# Substitutions in a nanobody against a four helix bundle protein

The surface that the nanobody covered on its target, a four helix bundle protein, ran along neighbouring helices and a connecting loop. It mixed exposed hydrophobic side chains with charged and amide groups.

Target sequence: MPFPFEKLDVYHRALSLVDEANKLSLTLKNNVPFSMLDQMNRAALSVPLNISEGCGRWGAKDHIHFFRISRGLVFELVPLIQILQKGGFINSITYQKIYGDLQAIAQMFTGLINSLERKLPVHAT

Starting nanobody: QVQLVESGGGLVQAGGSLRLSCAASGSIVRTYILGWYRQAPGKERELVAAITSGGSEIYADSVKGRFTISRDNAKNTVYLQMNSLKPEDTAVYYCNFQKPGGVRRRRSGYEYWGKGTPVTVSS

This is the structural model for those sequences.
Amino acid sequence: MPFPFEKLDVYHRALSLVDEANKLSLTLKNNVPFSMLDQMNRAALSVPLNISEGCGRWGAKDHIHFFRISRGLVFELVPLIQILQKGGFINSITYQKIYGDLQAIAQMFTGLINSLERKLPVHAT
Amino acid sequence: QVQLVESGGGLVQAGGSLRLSCAASGSIVRTYILGWYRQAPGKERELVAAITSGGSEIYADSVKGRFTISRDNAKNTVYLQMNSLKPEDTAVYYCNFQKPGGVRRRRSGYEYWGKGTPVTVSS
Repeated sequence: MPFPFEKLDVYHRALSLVDEANKLSLTLKNNVPFSMLDQMNRAALSVPLNISEGCGRWGAKDHIHFFRISRGLVFELVPLIQILQKGGFINSITYQKIYGDLQAIAQMFTGLINSLERKLPVHAT
Repeated sequence: QVQLVESGGGLVQAGGSLRLSCAASGSIVRTYILGWYRQAPGKERELVAAITSGGSEIYADSVKGRFTISRDNAKNTVYLQMNSLKPEDTAVYYCNFQKPGGVRRRRSGYEYWGKGTPVTVSS
């Protein structure tokens, strides 16, 4: 039986993002400081890990919390790839593909968060 | 701390084969990013083949179908099988192990390079 987070399309997109980040870091190793490439890989890896942590708790508030963390990590990757493009380290085609993937994943998180927020009880005060 | 030792290079005629080995002195884990790079005289070092932290294999277009990367976790060793060698494959070959940084503790990652093993492919 698969874990609950394995049913989410955004989880599988996040796994693909990890491979994309790894591939990019491997091709840029000569020209970009390791600390920047490591930050990119760390941020990418954190996305699916935070999805799974949120699903380890069954409350909607916990899911929302970890989806927001995951979306924030996707946002962190945007300036990293923009720095790489402005520095001439990645071409426009590569940039547009990764940017599009990040945008799509962020939109999936936003949709999930909004859906869960509609199910939350209203505070008494 | 990991030390990397490459072996298996040498002189081979075009069309021949070599298998490069990169032995690690410390344990390597499945999440390490493992790679082979090469540097020909007067050129920049380039990626040849790699295994991502998710286990995907990556190959440069110039070596696809001829080279195969693999790992043996019991021996802490990464291999590069090079078949149908061409003079253009002449280079010093380097292995690289990269440990991704800590996700939960935000610790920096590490990378390690071997000293290189020369490969010469004669026509």

Both chains are numbered sequentially, so nanobody positions do not follow an antibody numbering scheme. The structures and binding effects described here were computed, not measured.

At the start, the nanobody's CDR1, CDR2 and framework lay against the target stretch from D19 to N30. CDR3 reached from target K29 and F34 along the helix bearing D38, R42 and L45. Each step altered the best design so far, called the incumbent, and was compared with it.

## Step 1: A50P

A50P, in CDR2, made the modelled interaction much weaker. A50 had rested against target L26, whereas the proline variant had no reliably predicted binding arrangement. Proline lacks a backbone NH and restricts backbone angles, so it may have distorted the strand supporting this contact.

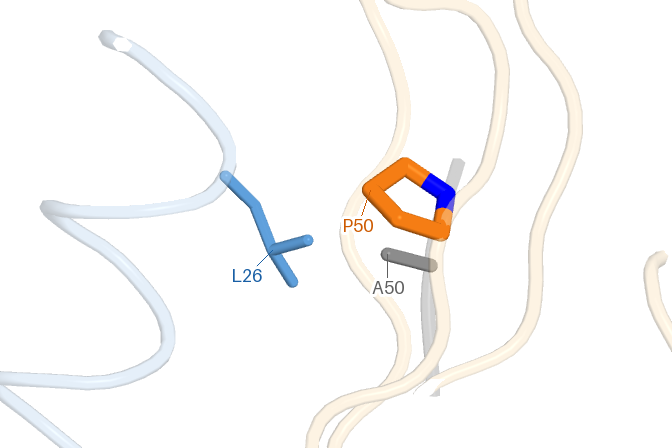
A50P beside target L26, with the old side chain in gray, the new one in orange and the target in blue. In every panel, a dashed line is a polar contact in that particular model; the discussion ignores those that don't recur across predictions.

## Step 2: S53Y/P100G/G102I/Y110F

S53Y/P100G/G102I/Y110F, spanning CDR2 and CDR3, was predicted to be strongly deleterious, and the variant could not be placed with confidence. S53 had hydrogen-bonded to target N22 through both backbone and side chain, while P100, G102 and Y110 had only grazed target D38, R42 and F34, respectively. Tyrosine may have crowded N22, or the loop may have changed shape, but the effects could not be separated.

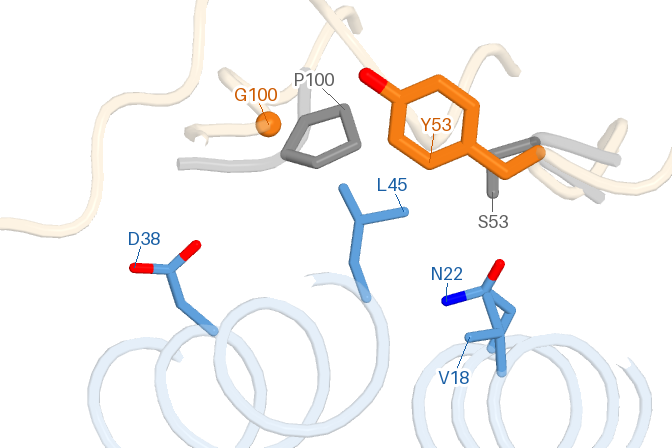
S53Y and P100G with target V18, N22, D38 and L45.

## Step 3: S53Y/G101M/G109S/E111A

With S53Y/G101M/G109S/E111A, again in CDR2 and CDR3, the nanobody was far less likely to bind, by the model. No dependable complex emerged. Besides S53, the set replaced G101 and G109, whose backbones had hydrogen-bonded to target D38, and E111, which had formed a salt bridge with target K29. Alanine cannot supply that charge, and glycine permits turns that other residues resist, so several causes were plausible.

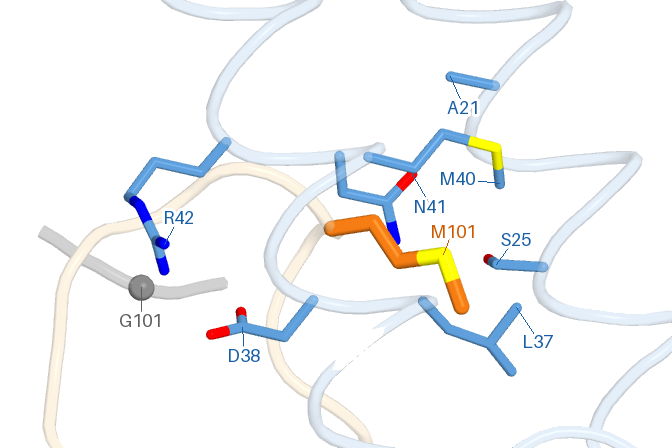
G101M laid onto the incumbent's pose, near target L37, D38, N41 and R42.

## Step 4: T52F/N96E/G101H/G102A

Combining T52F in CDR2 with N96E/G101H/G102A in CDR3 greatly weakened the modelled interaction and left the pose uncertain. T52 had hydrogen-bonded to target D19 and lain against N22; phenylalanine is larger and has no hydroxyl. N96 had touched target K29, where glutamate might seem attractive, but any benefit was hidden among the other substitutions, including those of the glycines near target D38 and R42.

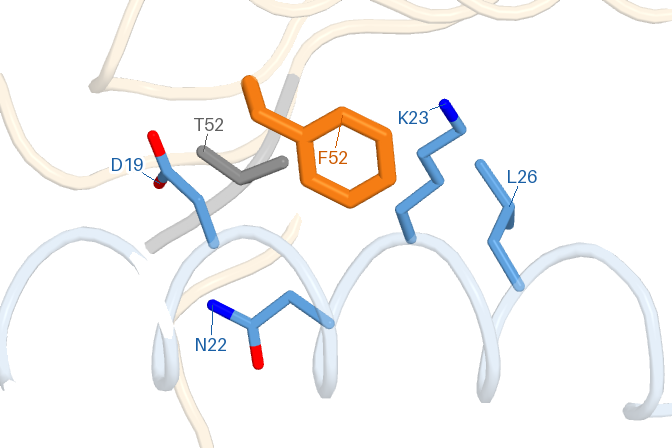
T52F with target D19, N22, K23 and L26.

## Step 5: E111D

E111D, in CDR3, was predicted to be highly deleterious. E111 had paired with target K29 and leaned on target F34, and with aspartate the model settled on no trustworthy pose. Aspartate keeps the charge but is one methylene shorter, which suggested that side-chain length mattered here.

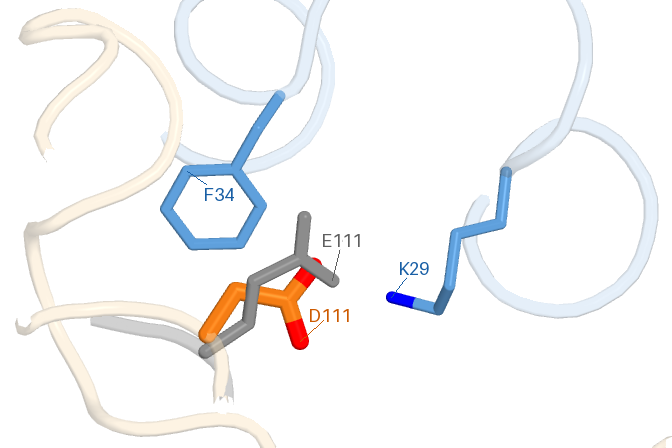
E111D laid onto the incumbent's pose, with target K29 and F34.

## Step 6: Y110N

Y110N, also in CDR3, left the nanobody much less likely to bind, by the model, with no well-defined complex. Y110 had only brushed target F34, so its contacts did not explain the loss. A large, mostly nonpolar side chain may have helped support the loop itself.

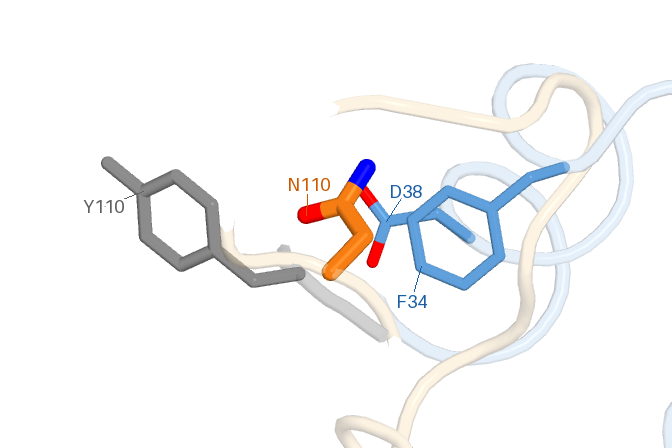
Y110N laid onto the incumbent's pose, near target F34 and D38.

## Step 7: I33D

The CDR1 substitution I33D weakened the modelled interaction. I33 had packed against target N22 and L26. The variant adopted a different pose, in which D33 hydrogen-bonded to target N91 and T94 and touched I93. Burying a carboxylate against leucine is costly, which may explain the move. The starting design remained the incumbent.

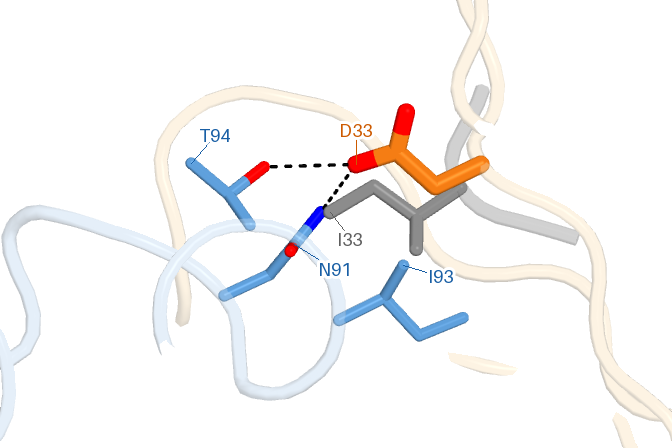
I33D with target N91, I93 and T94, the old binder laid onto the variant's pose.

## Step 8: R104P

R104P, in CDR3, was predicted to be deleterious. R104 had formed a salt bridge with target E53, while proline found no consistent partner. In this version of the loop, the substitution apparently gave up a charge pair and gained nothing in return.

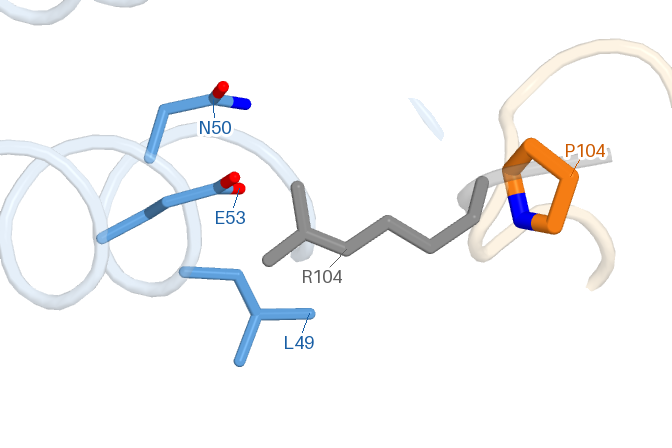
R104P near target L49, N50 and E53.

## Step 9: Q98Y

With Q98Y, in CDR3, the modelled interaction became stronger. Q98 had hydrogen-bonded to target K29 and touched F34. Tyrosine gave up the K29 bond, but packed against target F34 and D38 and hydrogen-bonded to D38 and N41. An aromatic ring tipped with a hydroxyl seemed well suited to a patch where nonpolar and polar groups meet. Elsewhere, nanobody L47 gained packing against target T27, and nanobody T52 against target D19. This variant became the incumbent.

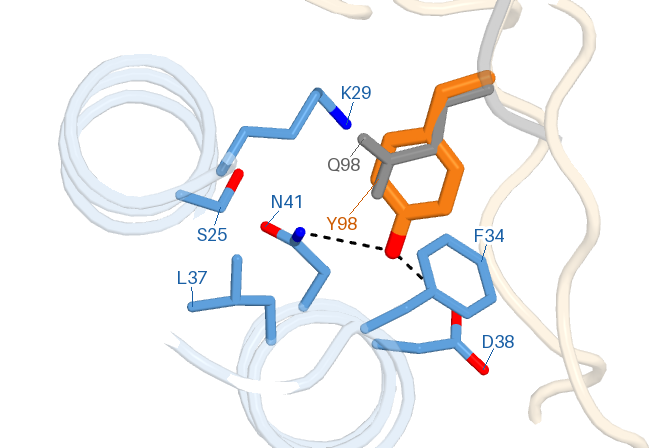
Q98Y with target K29, F34, D38 and N41.

## Step 10: I58F

I58F, in the CDR2 region, made binding far less likely, by the model. I58 had lain against target K23, whose long side chain offers a nonpolar flank. Phenylalanine is also hydrophobic, yet the variant could not be positioned reliably. Its broad, rigid ring may have been too bulky for the space.

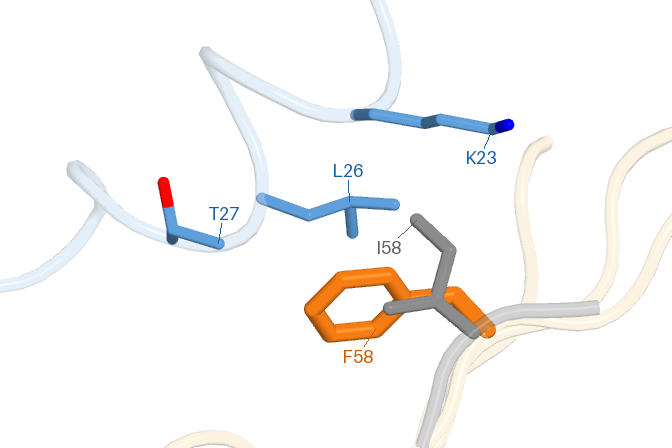
I58F laid onto the incumbent's pose, with target K23, L26 and T27.

## Step 11: I33N/Y98M/P100K/V103T

I33N/Y98M/P100K/V103T, across CDR1 and CDR3, was predicted to be severely deleterious, and no convincing pose remained. Polar groups replaced I33, which had covered target L26, and V103, which had packed against target L45, S46 and L49. Methionine could not reproduce the hydrogen bonds of Y98, and lysine added a charge where P100 had skimmed target D38 and N41. Any of these could have contributed.

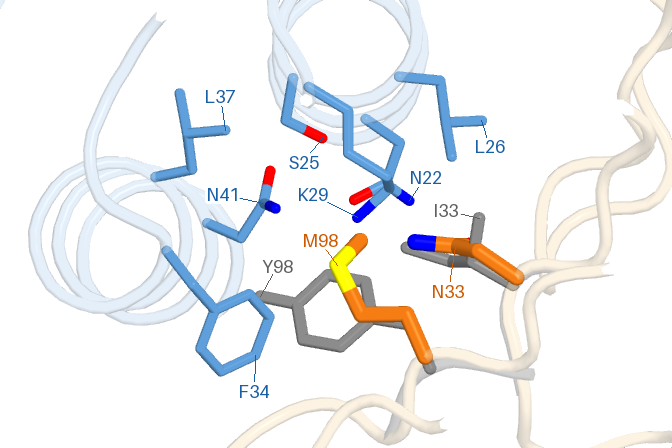
Y98M and I33N with target N22, L26, F34 and N41.

## Step 12: S53N/P100T/G101N/R104L

S53N/P100T/G101N/R104L, in CDR2 and CDR3, gave a weaker modelled interaction. N53 kept the backbone bond to target N22 but lost the side-chain bond. N101 lacked glycine's bond to target D38, L104 lacked the salt bridge to target E53, and nanobody V103 left target S46.

There were gains too: T100 packed against target L45, Y98 against target N41, and the backbones of nanobody G102 and R105 bonded to target S46 and R42, respectively. These apparently did not offset the losses, and the Q98Y design stayed the incumbent.

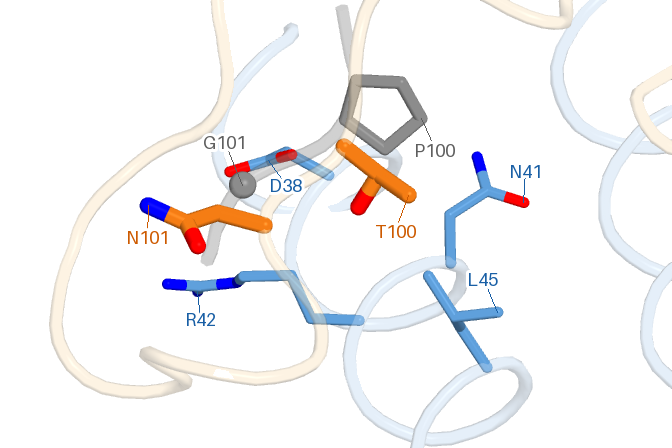
P100T and G101N with target D38, N41, R42 and L45.

## Step 13: G54M

G54M, in CDR2, was predicted to be beneficial. Glycine had made only glancing contact with target N22, whereas methionine reached target L15 and D19. Its flexible, nonpolar side chain probably helped by covering more of the helix at the edge of the interface. G54M was carried forward alongside Q98Y.

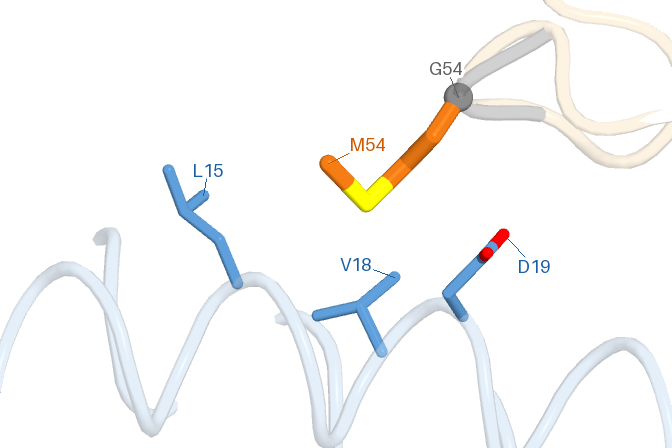
G54M with target L15, V18 and D19.

## Step 14: I58L/P100Y/R104P/Y110L

I58L/P100Y/R104P/Y110L, in CDR2 and CDR3, strengthened the modelled interaction. L58 kept the packing that isoleucine by then made against target K23 and L26, and L110, like tyrosine, scarcely reached target F34. P100 had packed against target N41 alone; Y100 also covered R42 and L45 and hydrogen-bonded to N22, linking the two helices.

P104 packed against target R42 and L45 and bonded to R42 through its backbone. Unlike in step 8, R104 had no persistent target contact in the incumbent, so replacing it probably cost less.

Nanobody R105 gained a backbone bond to target R42 and packing against S46. Y98 exchanged its hydrogen bond to target N41 for packing, G101 lost its bond to target D38, and V103 left target L45. No substitution could be credited alone, and the whole set entered the incumbent.

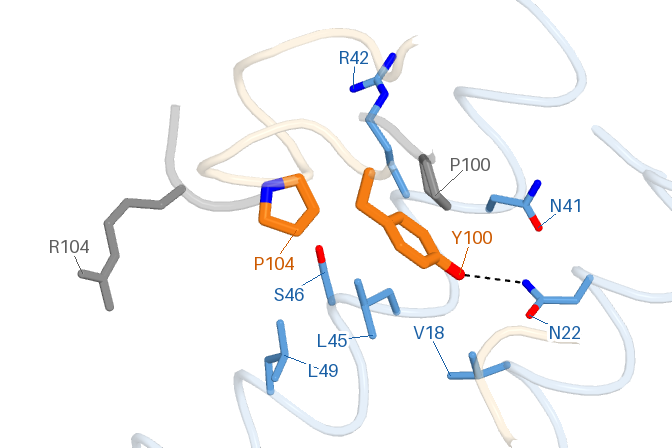
P100Y and R104P with target N22, N41, R42 and L45.

## Step 15: E111D

E111D, now in the remodelled CDR3, made the nanobody less likely to bind, by the model. Aspartate retained both the salt bridge to target K29 and the contact with F34. Nanobody N96, Y98 and G101 gained hydrogen bonds to target K29, N41 and D38, respectively. However, P104 lost its packing against target L45, and R105 against target S46 and L73. The shorter side chain may have shifted the loop at the expense of these more distant contacts. E111 was kept.

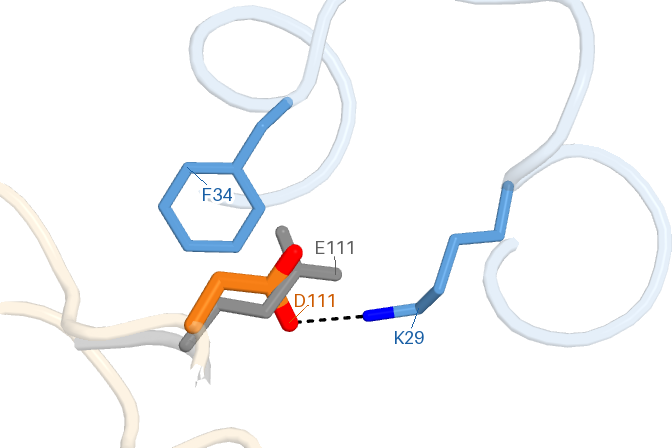
E111D with target K29 and F34.

## The resulting design

The best design was that of step 14, carrying G54M/I58L/Q98Y/P100Y/R104P/Y110L. Its predicted interaction was much stronger than that of the starting nanobody, and its interface was modelled with confidence.

Final nanobody: QVQLVESGGGLVQAGGSLRLSCAASGSIVRTYILGWYRQAPGKERELVAAITSMGSELYADSVKGRFTISRDNAKNTVYLQMNSLKPEDTAVYYCNFYKYGGVPRRRSGLEYWGKGTPVTVSS

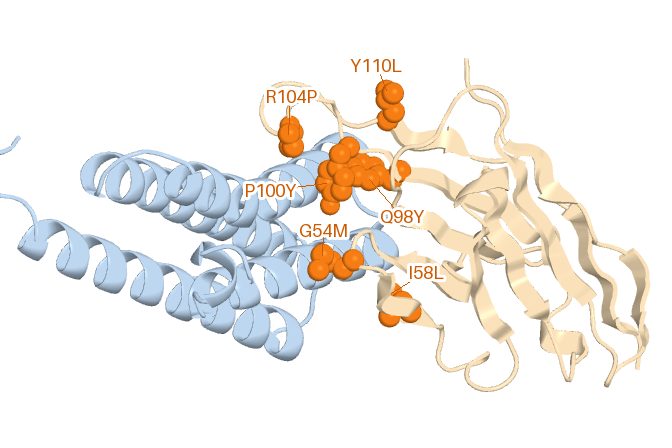
The final complex, with the target in pale blue, the nanobody in pale orange and side chains that differ from the start as orange spheres.

## What the target wants from a binder

The predictions favored nonpolar cover for target L26, supplied by nanobody I33, L47, A50 and L58, with M54 extending the interface over target L15 and V18. Small hydroxyl side chains at nanobody 52, 53 and 56 served target D19 and N22, although none was tested alone. Framework Y37 and R45, never varied, bonded to the target's L26 backbone and N30.

In CDR3, the predictions favored glutamate at 111 for target K29 and tyrosine at 98 for target F34, D38 and N41. Y100 and P104 covered target R42 and L45, and were favored only as part of a combination. In that arrangement, the backbone of G109 bonded to target D38, and R105 paired with target E76 despite lying near the like-charged R42.

The predictions disfavored proline at nanobody 50, aspartate at 33 or 111, phenylalanine at 58, asparagine at 110, and proline at 104 when it merely removed a salt bridge. Overall, they favored designs that extended packing along the helices while preserving the polar contacts to target D19, N22 and K29.